A minibinder against a DUF4325 domain-containing protein

The surface that this binder covered included an exposed strand, a hydrophobic helix near the target's C-terminus, and another helical face flanked by loops. The target was a DUF4325 domain-containing protein from Bacteroidaceae, and the binder was 65 residues long. Every structure and binding outcome here was computed, and none was measured.

The target sequence: MNEMIKLYDLFGTEIRSRSNADVLREKILDCNISIIDLSQITFISRSFADELCNLSESENIKIYNAKGIVKNMLSIVSESRKNKRIRKTDNAEMKEFSDFKSLSNFLSTIS

The starting binder: QKKKKKKKGGRKYLFRLRILKGYKLSKKTLSIILEMVEKIIAADDDEPEELEFNGNITVTIFPLN

Co-folded model of the target and the binder:
Amino acid sequence: MNEMIKLYDLFGTEIRSRSNADVLREKILDCNISIIDLSQITFISRSFADELCNLSESENIKIYNAKGIVKNMLSIVSESRKNKRIRKTDNAEMKEFSDFKSLSNFLSTIS
Amino acid sequence: QKKKKKKKGGRKYLFRLRILKGYKLSKKTLSIILEMVEKIIAADDDEPEELEFNGNITVTIFPLN
Repeated sequence: MNEMIKLYDLFGTEIRSRSNADVLREKILDCNISIIDLSQITFISRSFADELCNLSESENIKIYNAKGIVKNMLSIVSESRKNKRIRKTDNAEMKEFSDFKSLSNFLSTIS
Repeated sequence: QKKKKKKKGGRKYLFRLRILKGYKLSKKTLSIILEMVEKIIAADDDEPEELEFNGNITVTIFPLN
């Protein structure tokens, strides 16, 4: 009942695609996993984080040891799922930037 | 095979920002956004990533080939 899976053992330090969530889902169901350990994971994609939240809710799974960017990504996804879209914005601006510096400069001007 | 990704390693990116007109960004949120975007670039993934913050600001990172 308290079976744990360490995602590092399945995927290494970085987990990127939604298809990796399919692999994880099969393992969880086959082995009755109730705990997911994110030790040693340094990056997860938003799509994987979204699927991880889906699994946690549907299978009542606890997620431990998220750190750094992984923790931040899970927080972003979890908050978005709770609030969906607080409002549709007909007045949203779309801006495109061809490098990080330009994006960073713009965001600084509106902070 | 392993390269230091301190600078752009040759992959280019397009960053798309969707933001509510007049939205003000807290300095804390700015710091989080920039750190996450930088880490995504350093990961050198060829899949787009989308970061949505509170529904008022979304950053999408498109790797270009």

At the outset, the binder's first strand paired with the target backbone from N91 to F97. Its helix lay against target F100 and L107, and also against F43, I69, M73 and I76, while its second strand reached target R46 and S80. Each variant was made by swapping residues in the best binder so far, the incumbent.

1. I19->M/Y23->E left the binder about as potent as the starting design in the prediction. In the first strand, methionine kept the backbone hydrogen bond to target E93 and added packing against I110. Loop position 23 only grazed target I110 with either side chain, and binder E49 lost its hydrogen bond to target R46. The starting design stayed.

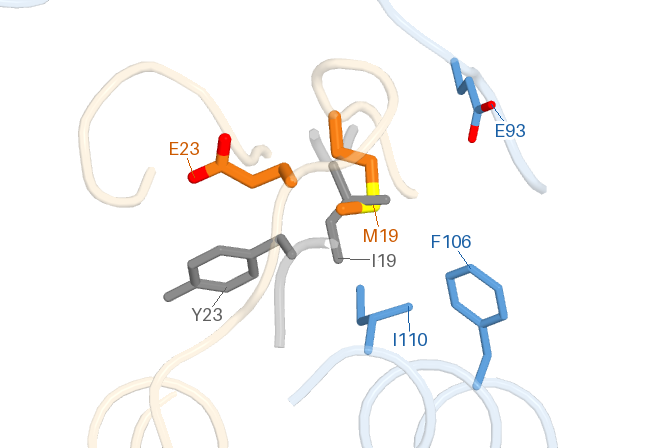
I19->M/Y23->E near target E93, F106 and I110, with old side chains in gray, new ones in orange and target residues in blue. The close-ups each come from a single predicted structure, whose polar contacts are dashed; the description keeps to bonds found in a majority of the models.

2. Benchmarked against the incumbent, Y13->F/R16->K/E49->L ranked about equally for predicted binding. Lysine at binder position 16 preserved the first strand's salt bridge to target E96, though it left M94, so a positive charge may have been enough there. In the second strand, L49 traded a hydrogen bond to target R46 for packing, while binder position 13 remained peripheral. None of the swaps was kept.

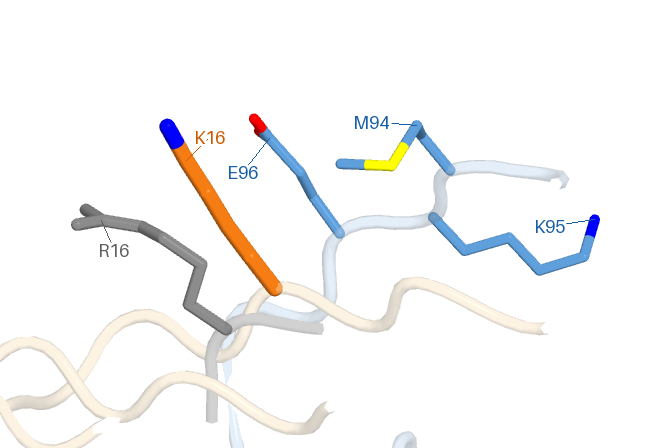
R16->K beside target M94, K95 and E96.

3. L25->F/M36->H/N56->A made the binder bind no differently in the model, and the incumbent held. Phenylalanine in the loop still covered target L107, I110 and S111, without the backbone bond to I110. In the helix, histidine gave up target N72 and I76 but reached F43 and hydrogen-bonded to the I44 backbone, perhaps an even trade. Binder position 56 stayed clear of the interface.

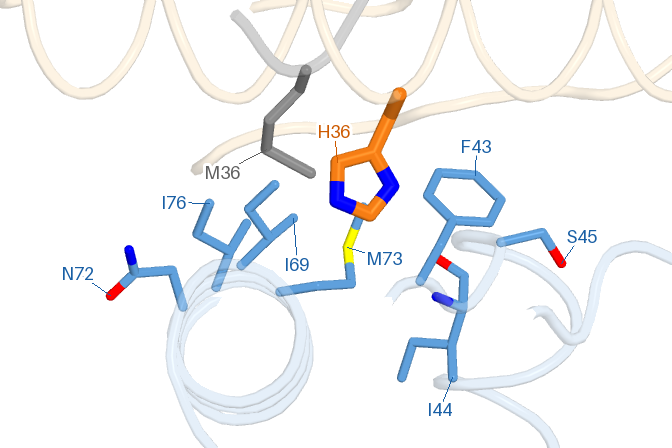
M36->H among target F43, I44, I69, N72, M73 and I76.

4. With L17->K/E50->P, the binder was predicted to bind less tightly, and the variant was dropped. It could not be placed reliably on the target. Binder L17 had paired with target K95 and nestled against F97, F106 and L107, a greasy site that would suit a charge poorly. Proline might also have distorted the second strand where it bonded to target R46, so either swap could have been responsible.

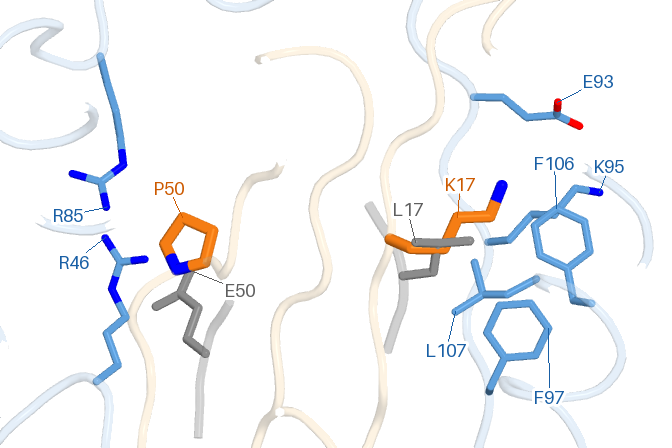
L17->K/E50->P with target R46, K95, F97, F106 and L107.

5. The predicted effect of K2->F/E50->R/E52->D on binding was positive, and this variant became the incumbent. The swapped residues hardly explained it: binder F2 made no lasting contact, R50 kept the backbone bond to target R46, and the shorter D52 lost the hydrogen bond to target S80. Elsewhere, binder K39 gained a salt bridge to target E14 and a backbone bond to target R16, although these may have been incidental.

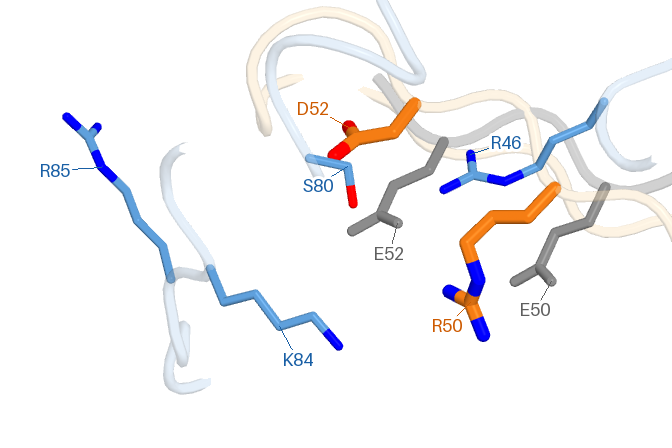
E50->R/E52->D near target R46, S80, K84 and R85.

6. F15->P/L20->P/L30->R rendered the binder less potent than the incumbent in the prediction. No trustworthy pose emerged, and the variant was set aside. Binder F15 had rested against target F97, D99, F100 and L103, L20 against N91, and L30 against L107 and S111. Two prolines in the pairing strand, or a charge on the helix facing a leucine, could have disrupted that fit.

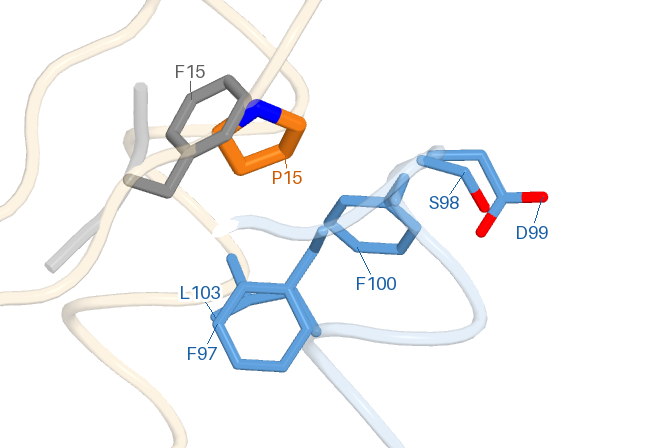
F15->P with target F97, D99, F100 and L103.

7. Set against the incumbent, L20->P/K24->R/N54->P ranked about level for computed binding and was not adopted. Proline at the end of the first strand only brushed target N91, where leucine had packed. In the binder's loops, R24 skimmed target I110 and S111, and position 54 stayed unengaged. The tolerance suggested that L20->P alone had not caused the preceding loss.

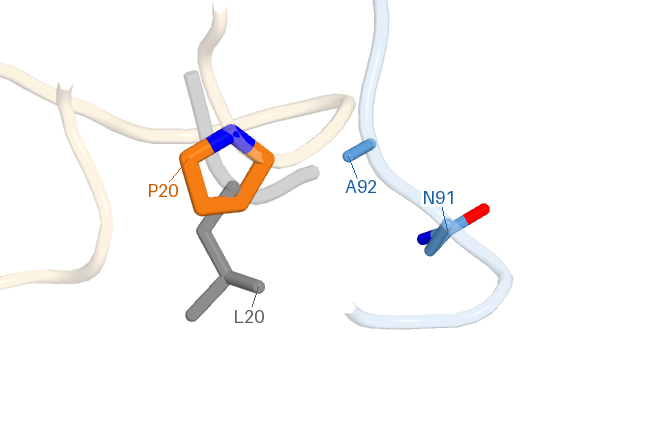
L20->P beside target N91 and A92.

8. F15->P/K24->R made the binder bind worse in the model, so the incumbent stayed. Proline kept the backbone hydrogen bond with target F97, as its carbonyl can still accept one, but lost the packing against F100. Binder R24 merely grazed target I110. Since K24->R had just been tolerated, proline seemed the likelier cause in this background.

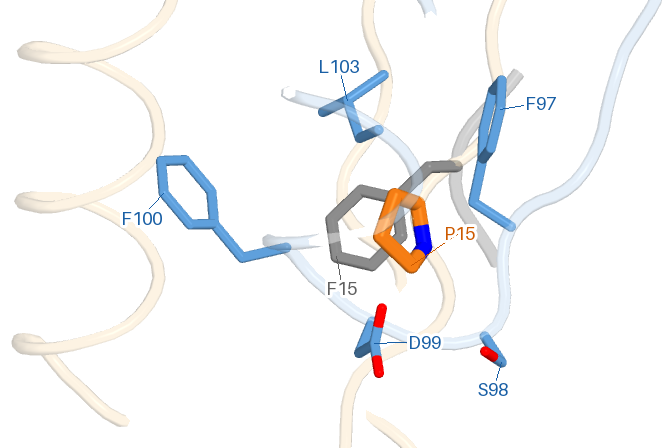
F15->P alongside target F97, S98, D99, F100 and L103.

9. With L20->P/N54->P, the modelled binder appeared to bind just as tightly, and nothing was carried forward. Binder P20 again made only glancing contact with target N91 and A92. Binder K39 lost its links to target E14 and R16 at no evident cost, which argued against their importance. Comparison with variant 7 also suggested that K24->R mattered little.

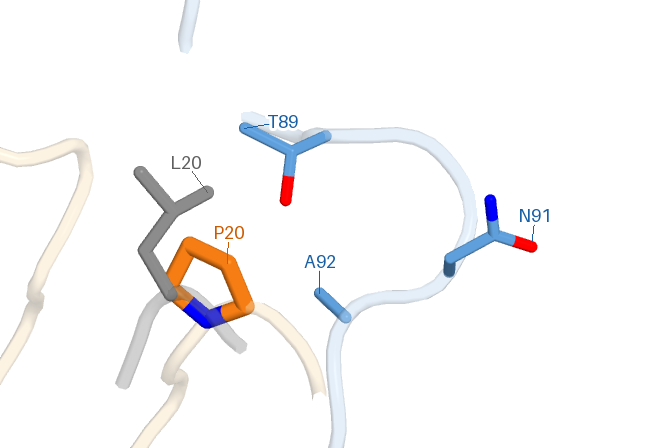
L20->P near target T89, N91 and A92.

10. The computed effect of L20->F/E47->N/F53->Y on binding was negative, and the variant was discarded. Binder F20 still lay against target N91, and Y53 against I76. Neutralizing loop residue E47, however, removed a salt bridge to target R18. That loss, or a new hydroxyl beside the hydrophobic target I76, might have explained the decline, but the swaps were not separated.

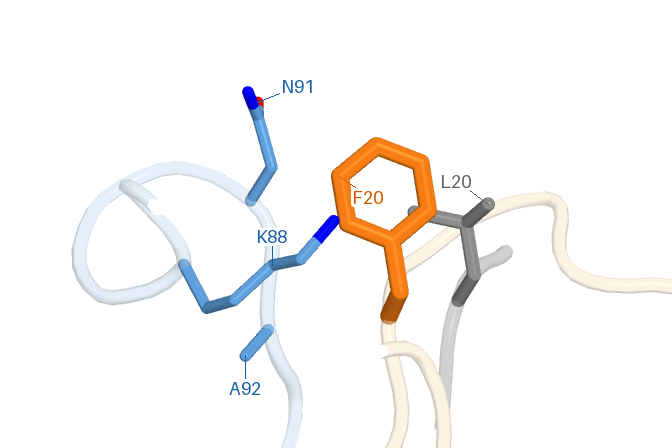
L20->F near target K88, N91 and A92.

11. F15->A/R50->E was predicted to leave the binder about as potent as the incumbent, which stayed. Alanine retained the backbone bond and packing with target F97 while giving up D99, F100 and L103. In the second strand, E50 lost the backbone bond to target R46. Unless the swaps offset each other, the large ring at binder position 15 was dispensable.

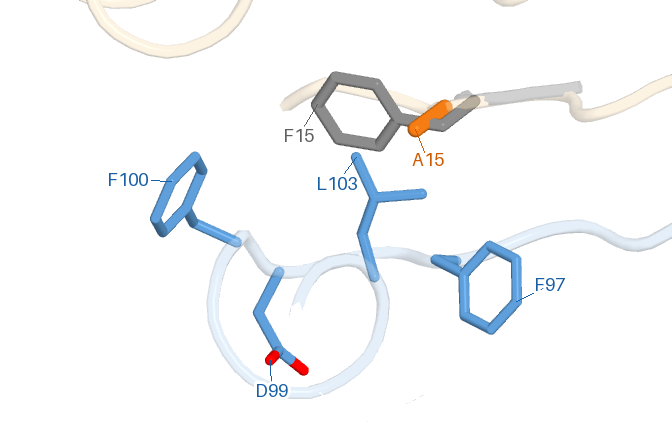
F15->A with target F97, D99, F100 and L103.

12. Benchmarked against the incumbent, L20->M/E35->L/L51->Y ranked lower for predicted binding and was dropped. Yet packing increased: binder M20 reached target R87 and A92 as well as N91, and Y51 pressed more fully on M73, while L35 stayed against I69. The binder's helix did lose contacts with target R16, but so had variant 9 without penalty. The contacts offered no clear explanation.

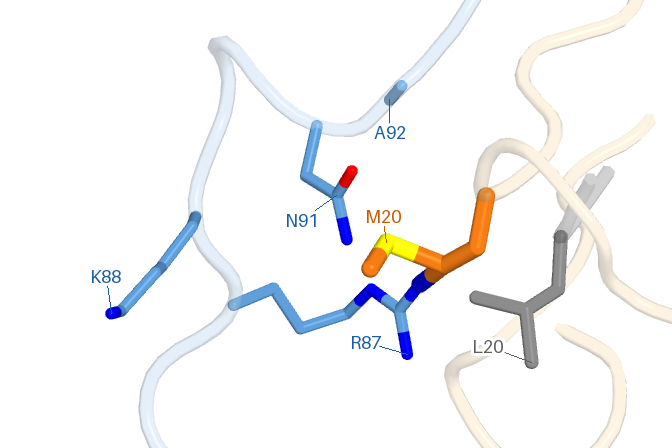
L20->M among target R87, K88, N91 and A92.

13. I32->R/K39->A/D45->V made the binder bind far better in the model, and all three swaps entered the incumbent. On the helix, I32 had scarcely reached target N72, whereas arginine hydrogen-bonded to N72 and S75 and formed a salt bridge with E79. Alanine at 39 surrendered the bridge to target E14, but removed a positive charge from beside target R16 and fitted against F43 and I69. Loop residue V45 also settled onto target F43. Each swap plausibly matched the local chemistry better, though none could be credited alone.

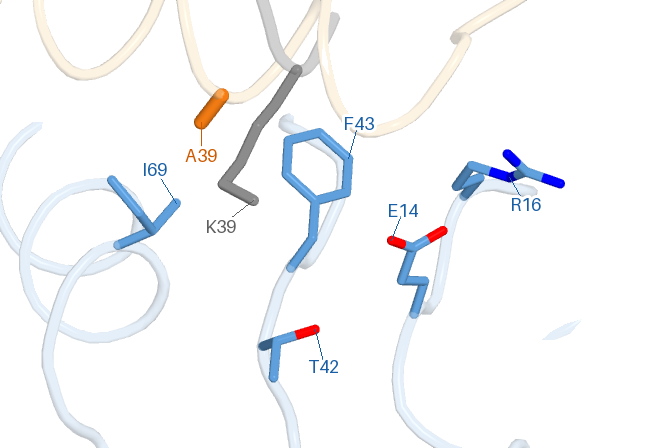
K39->A among target E14, R16, F43 and I69.

14. With Y13->A/L30->M/N54->H, the binder was expected to bind about as tightly, and the incumbent held. Histidine in the loop kept a hydrogen bond to target N83 and added another to E79, while methionine on the helix spread from target L107 to S108 and S111. Binder A13 remained marginal. These gains may have been balanced by the loss of hydrogen bonds from binder L25 to target I110 and binder R32 to target N72.

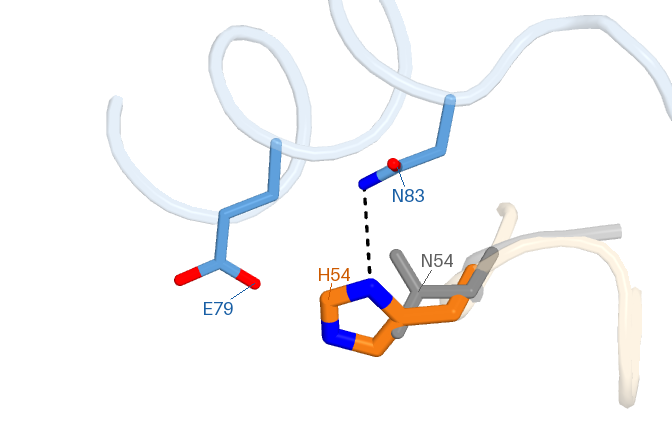
N54->H beside target E79 and N83.

15. The predicted effect of F15->P/K24->R on this incumbent's binding was neutral, and the pair was not kept. As in variant 8, proline held onto target F97 and let go of F100, but binder R24 now packed against target I110. The same swaps had been harmful earlier, so the remodelled helix contacts may have made the binder more forgiving.

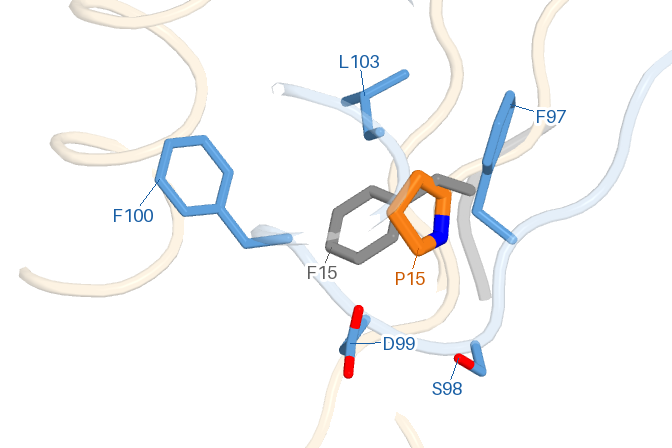
F15->P near target F97, D99, F100 and L103.

16. A39->G/E49->D rendered the binder far less potent in the prediction. The variant had no dependable pose and was discarded. Glycine removed the methyl group that had met target F43 and I69, and it tends to destabilize helices. Aspartate shortened a side chain that had reached target S45 and the R46 backbone. Because variant 2 had tolerated leucine at 49, suspicion leaned toward glycine, without proof.

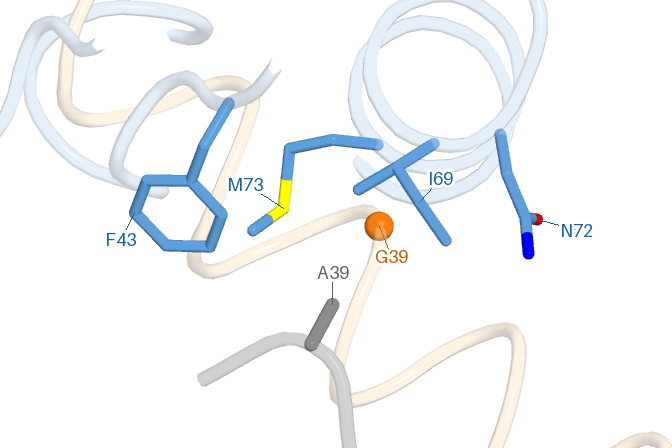
A39->G, laid onto the earlier design's pose, with target F43, I69, N72 and M73.

17. Compared with the incumbent, I19->L/E35->D ranked about equally for modelled binding and was not retained. Leucine preserved the strand's backbone bond to target E93 but lost I110. On the helix, the shorter aspartate lost the hydrogen bond to target N72 and barely reached I69. Together with variant 1, this suggested that packing from binder position 19 onto target I110 was optional.

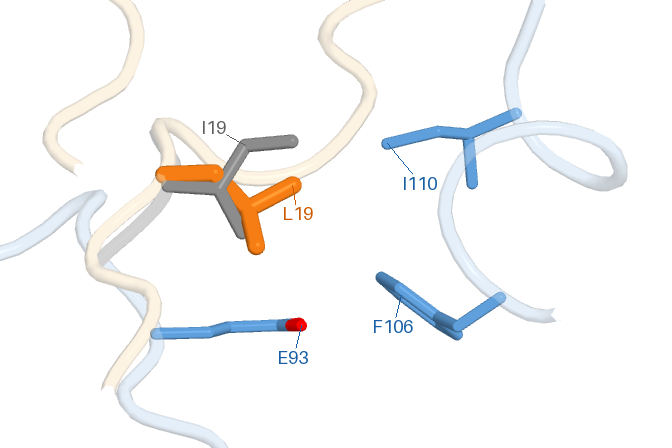
I19->L with target E93, F106 and I110.

18. F15->P/N56->Q made the binder bind better in the model, and it became the incumbent. Proline again paired with target F97 and touched D99 and L103, while Q56, in the third strand, had no stable target contact. Binder L14 shifted from target E96 to S98, as it had in variant 15 without benefit. The contacts did not explain the gain, and neither swap was tested alone.

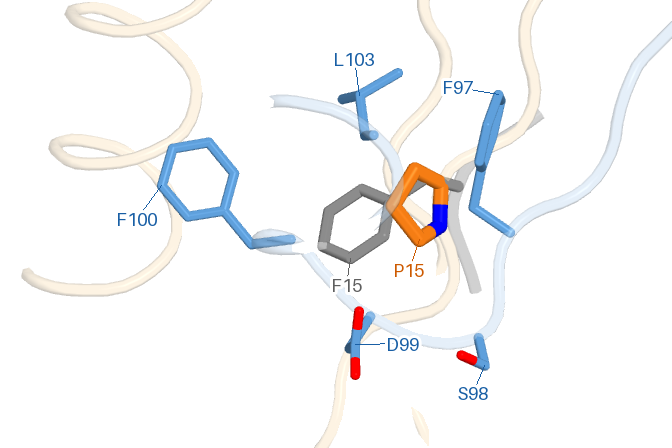
F15->P beside target F97, S98, D99, F100 and L103.

19. With L17->K/E35->M, the binder was predicted to bind far less tightly, and the incumbent stood. No reliable complex formed in the model. Methionine replaced a helix glutamate that had hydrogen-bonded to target N72, but variant 17 had lost that bond harmlessly. Lysine facing target F97, F106 and L107 was the stronger suspect, since both variants carrying it had fared badly.

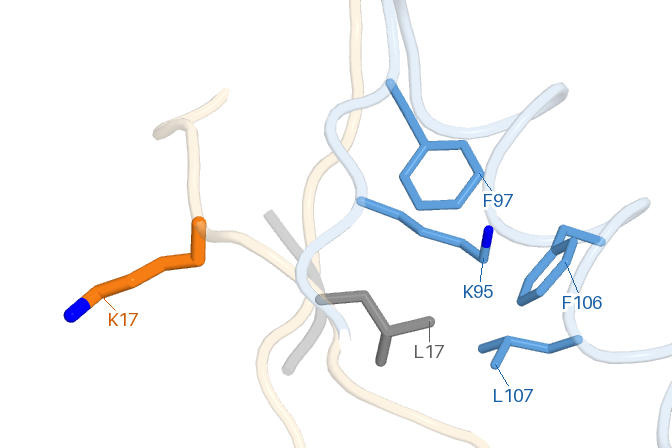
L17->K, laid onto the earlier design's pose, with target K95, F97, F106 and L107.

The best design overall was variant 18, carrying K2->F/F15->P/I32->R/K39->A/D45->V/E50->R/E52->D/N56->Q. It was predicted to bind far better than the start, with a confidently modelled interface.

Its sequence: QFKKKKKKGGRKYLPRLRILKGYKLSKKTLSRILEMVEAIIAADVDEPERLDFNGQITVTIFPLN

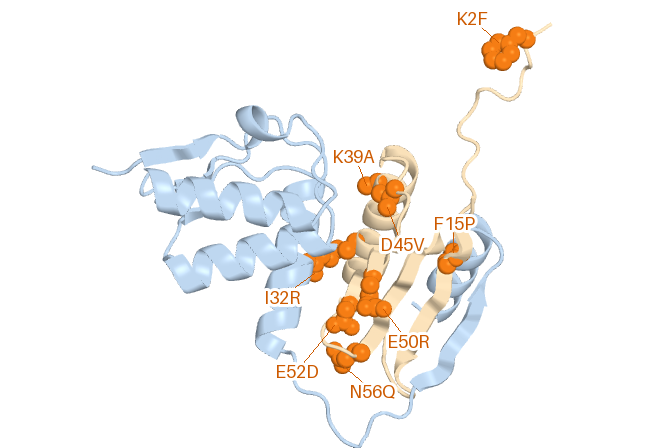
The final complex, with the target in pale blue, the binder in pale orange and side chains that differ from the start as orange spheres.

So what did this target want? The predictions favored a binder strand whose backbone at positions 15, 17 and 19, continuing into 21, paired with target F97, K95, E93 and N91. Along it, they favored a positive residue at 16 opposite target E96, and leucine at 17 against target F97, F106 and L107. Binder positions 19 and 20 were more permissive, and the value of proline at 15 depended on the surrounding sequence.

Around the helix, the favored design used hydrophobic L25, L30, L34, V37 and I41 to cover the target's F100 to I110 stretch, and M36, I40, L51 and F53 to cover target F43, I69, M73 and I76. The largest predicted gain came jointly from arginine at 32 facing target E79, alanine at 39 against I69, and valine at 45 against F43.

The predictions argued most consistently against lysine at binder position 17. Glycine at 39, arginine at 30 and tyrosine at 51 or 53 also deserved caution, although each appeared only alongside other swaps. Extra contacts alone were no assurance of better predicted binding.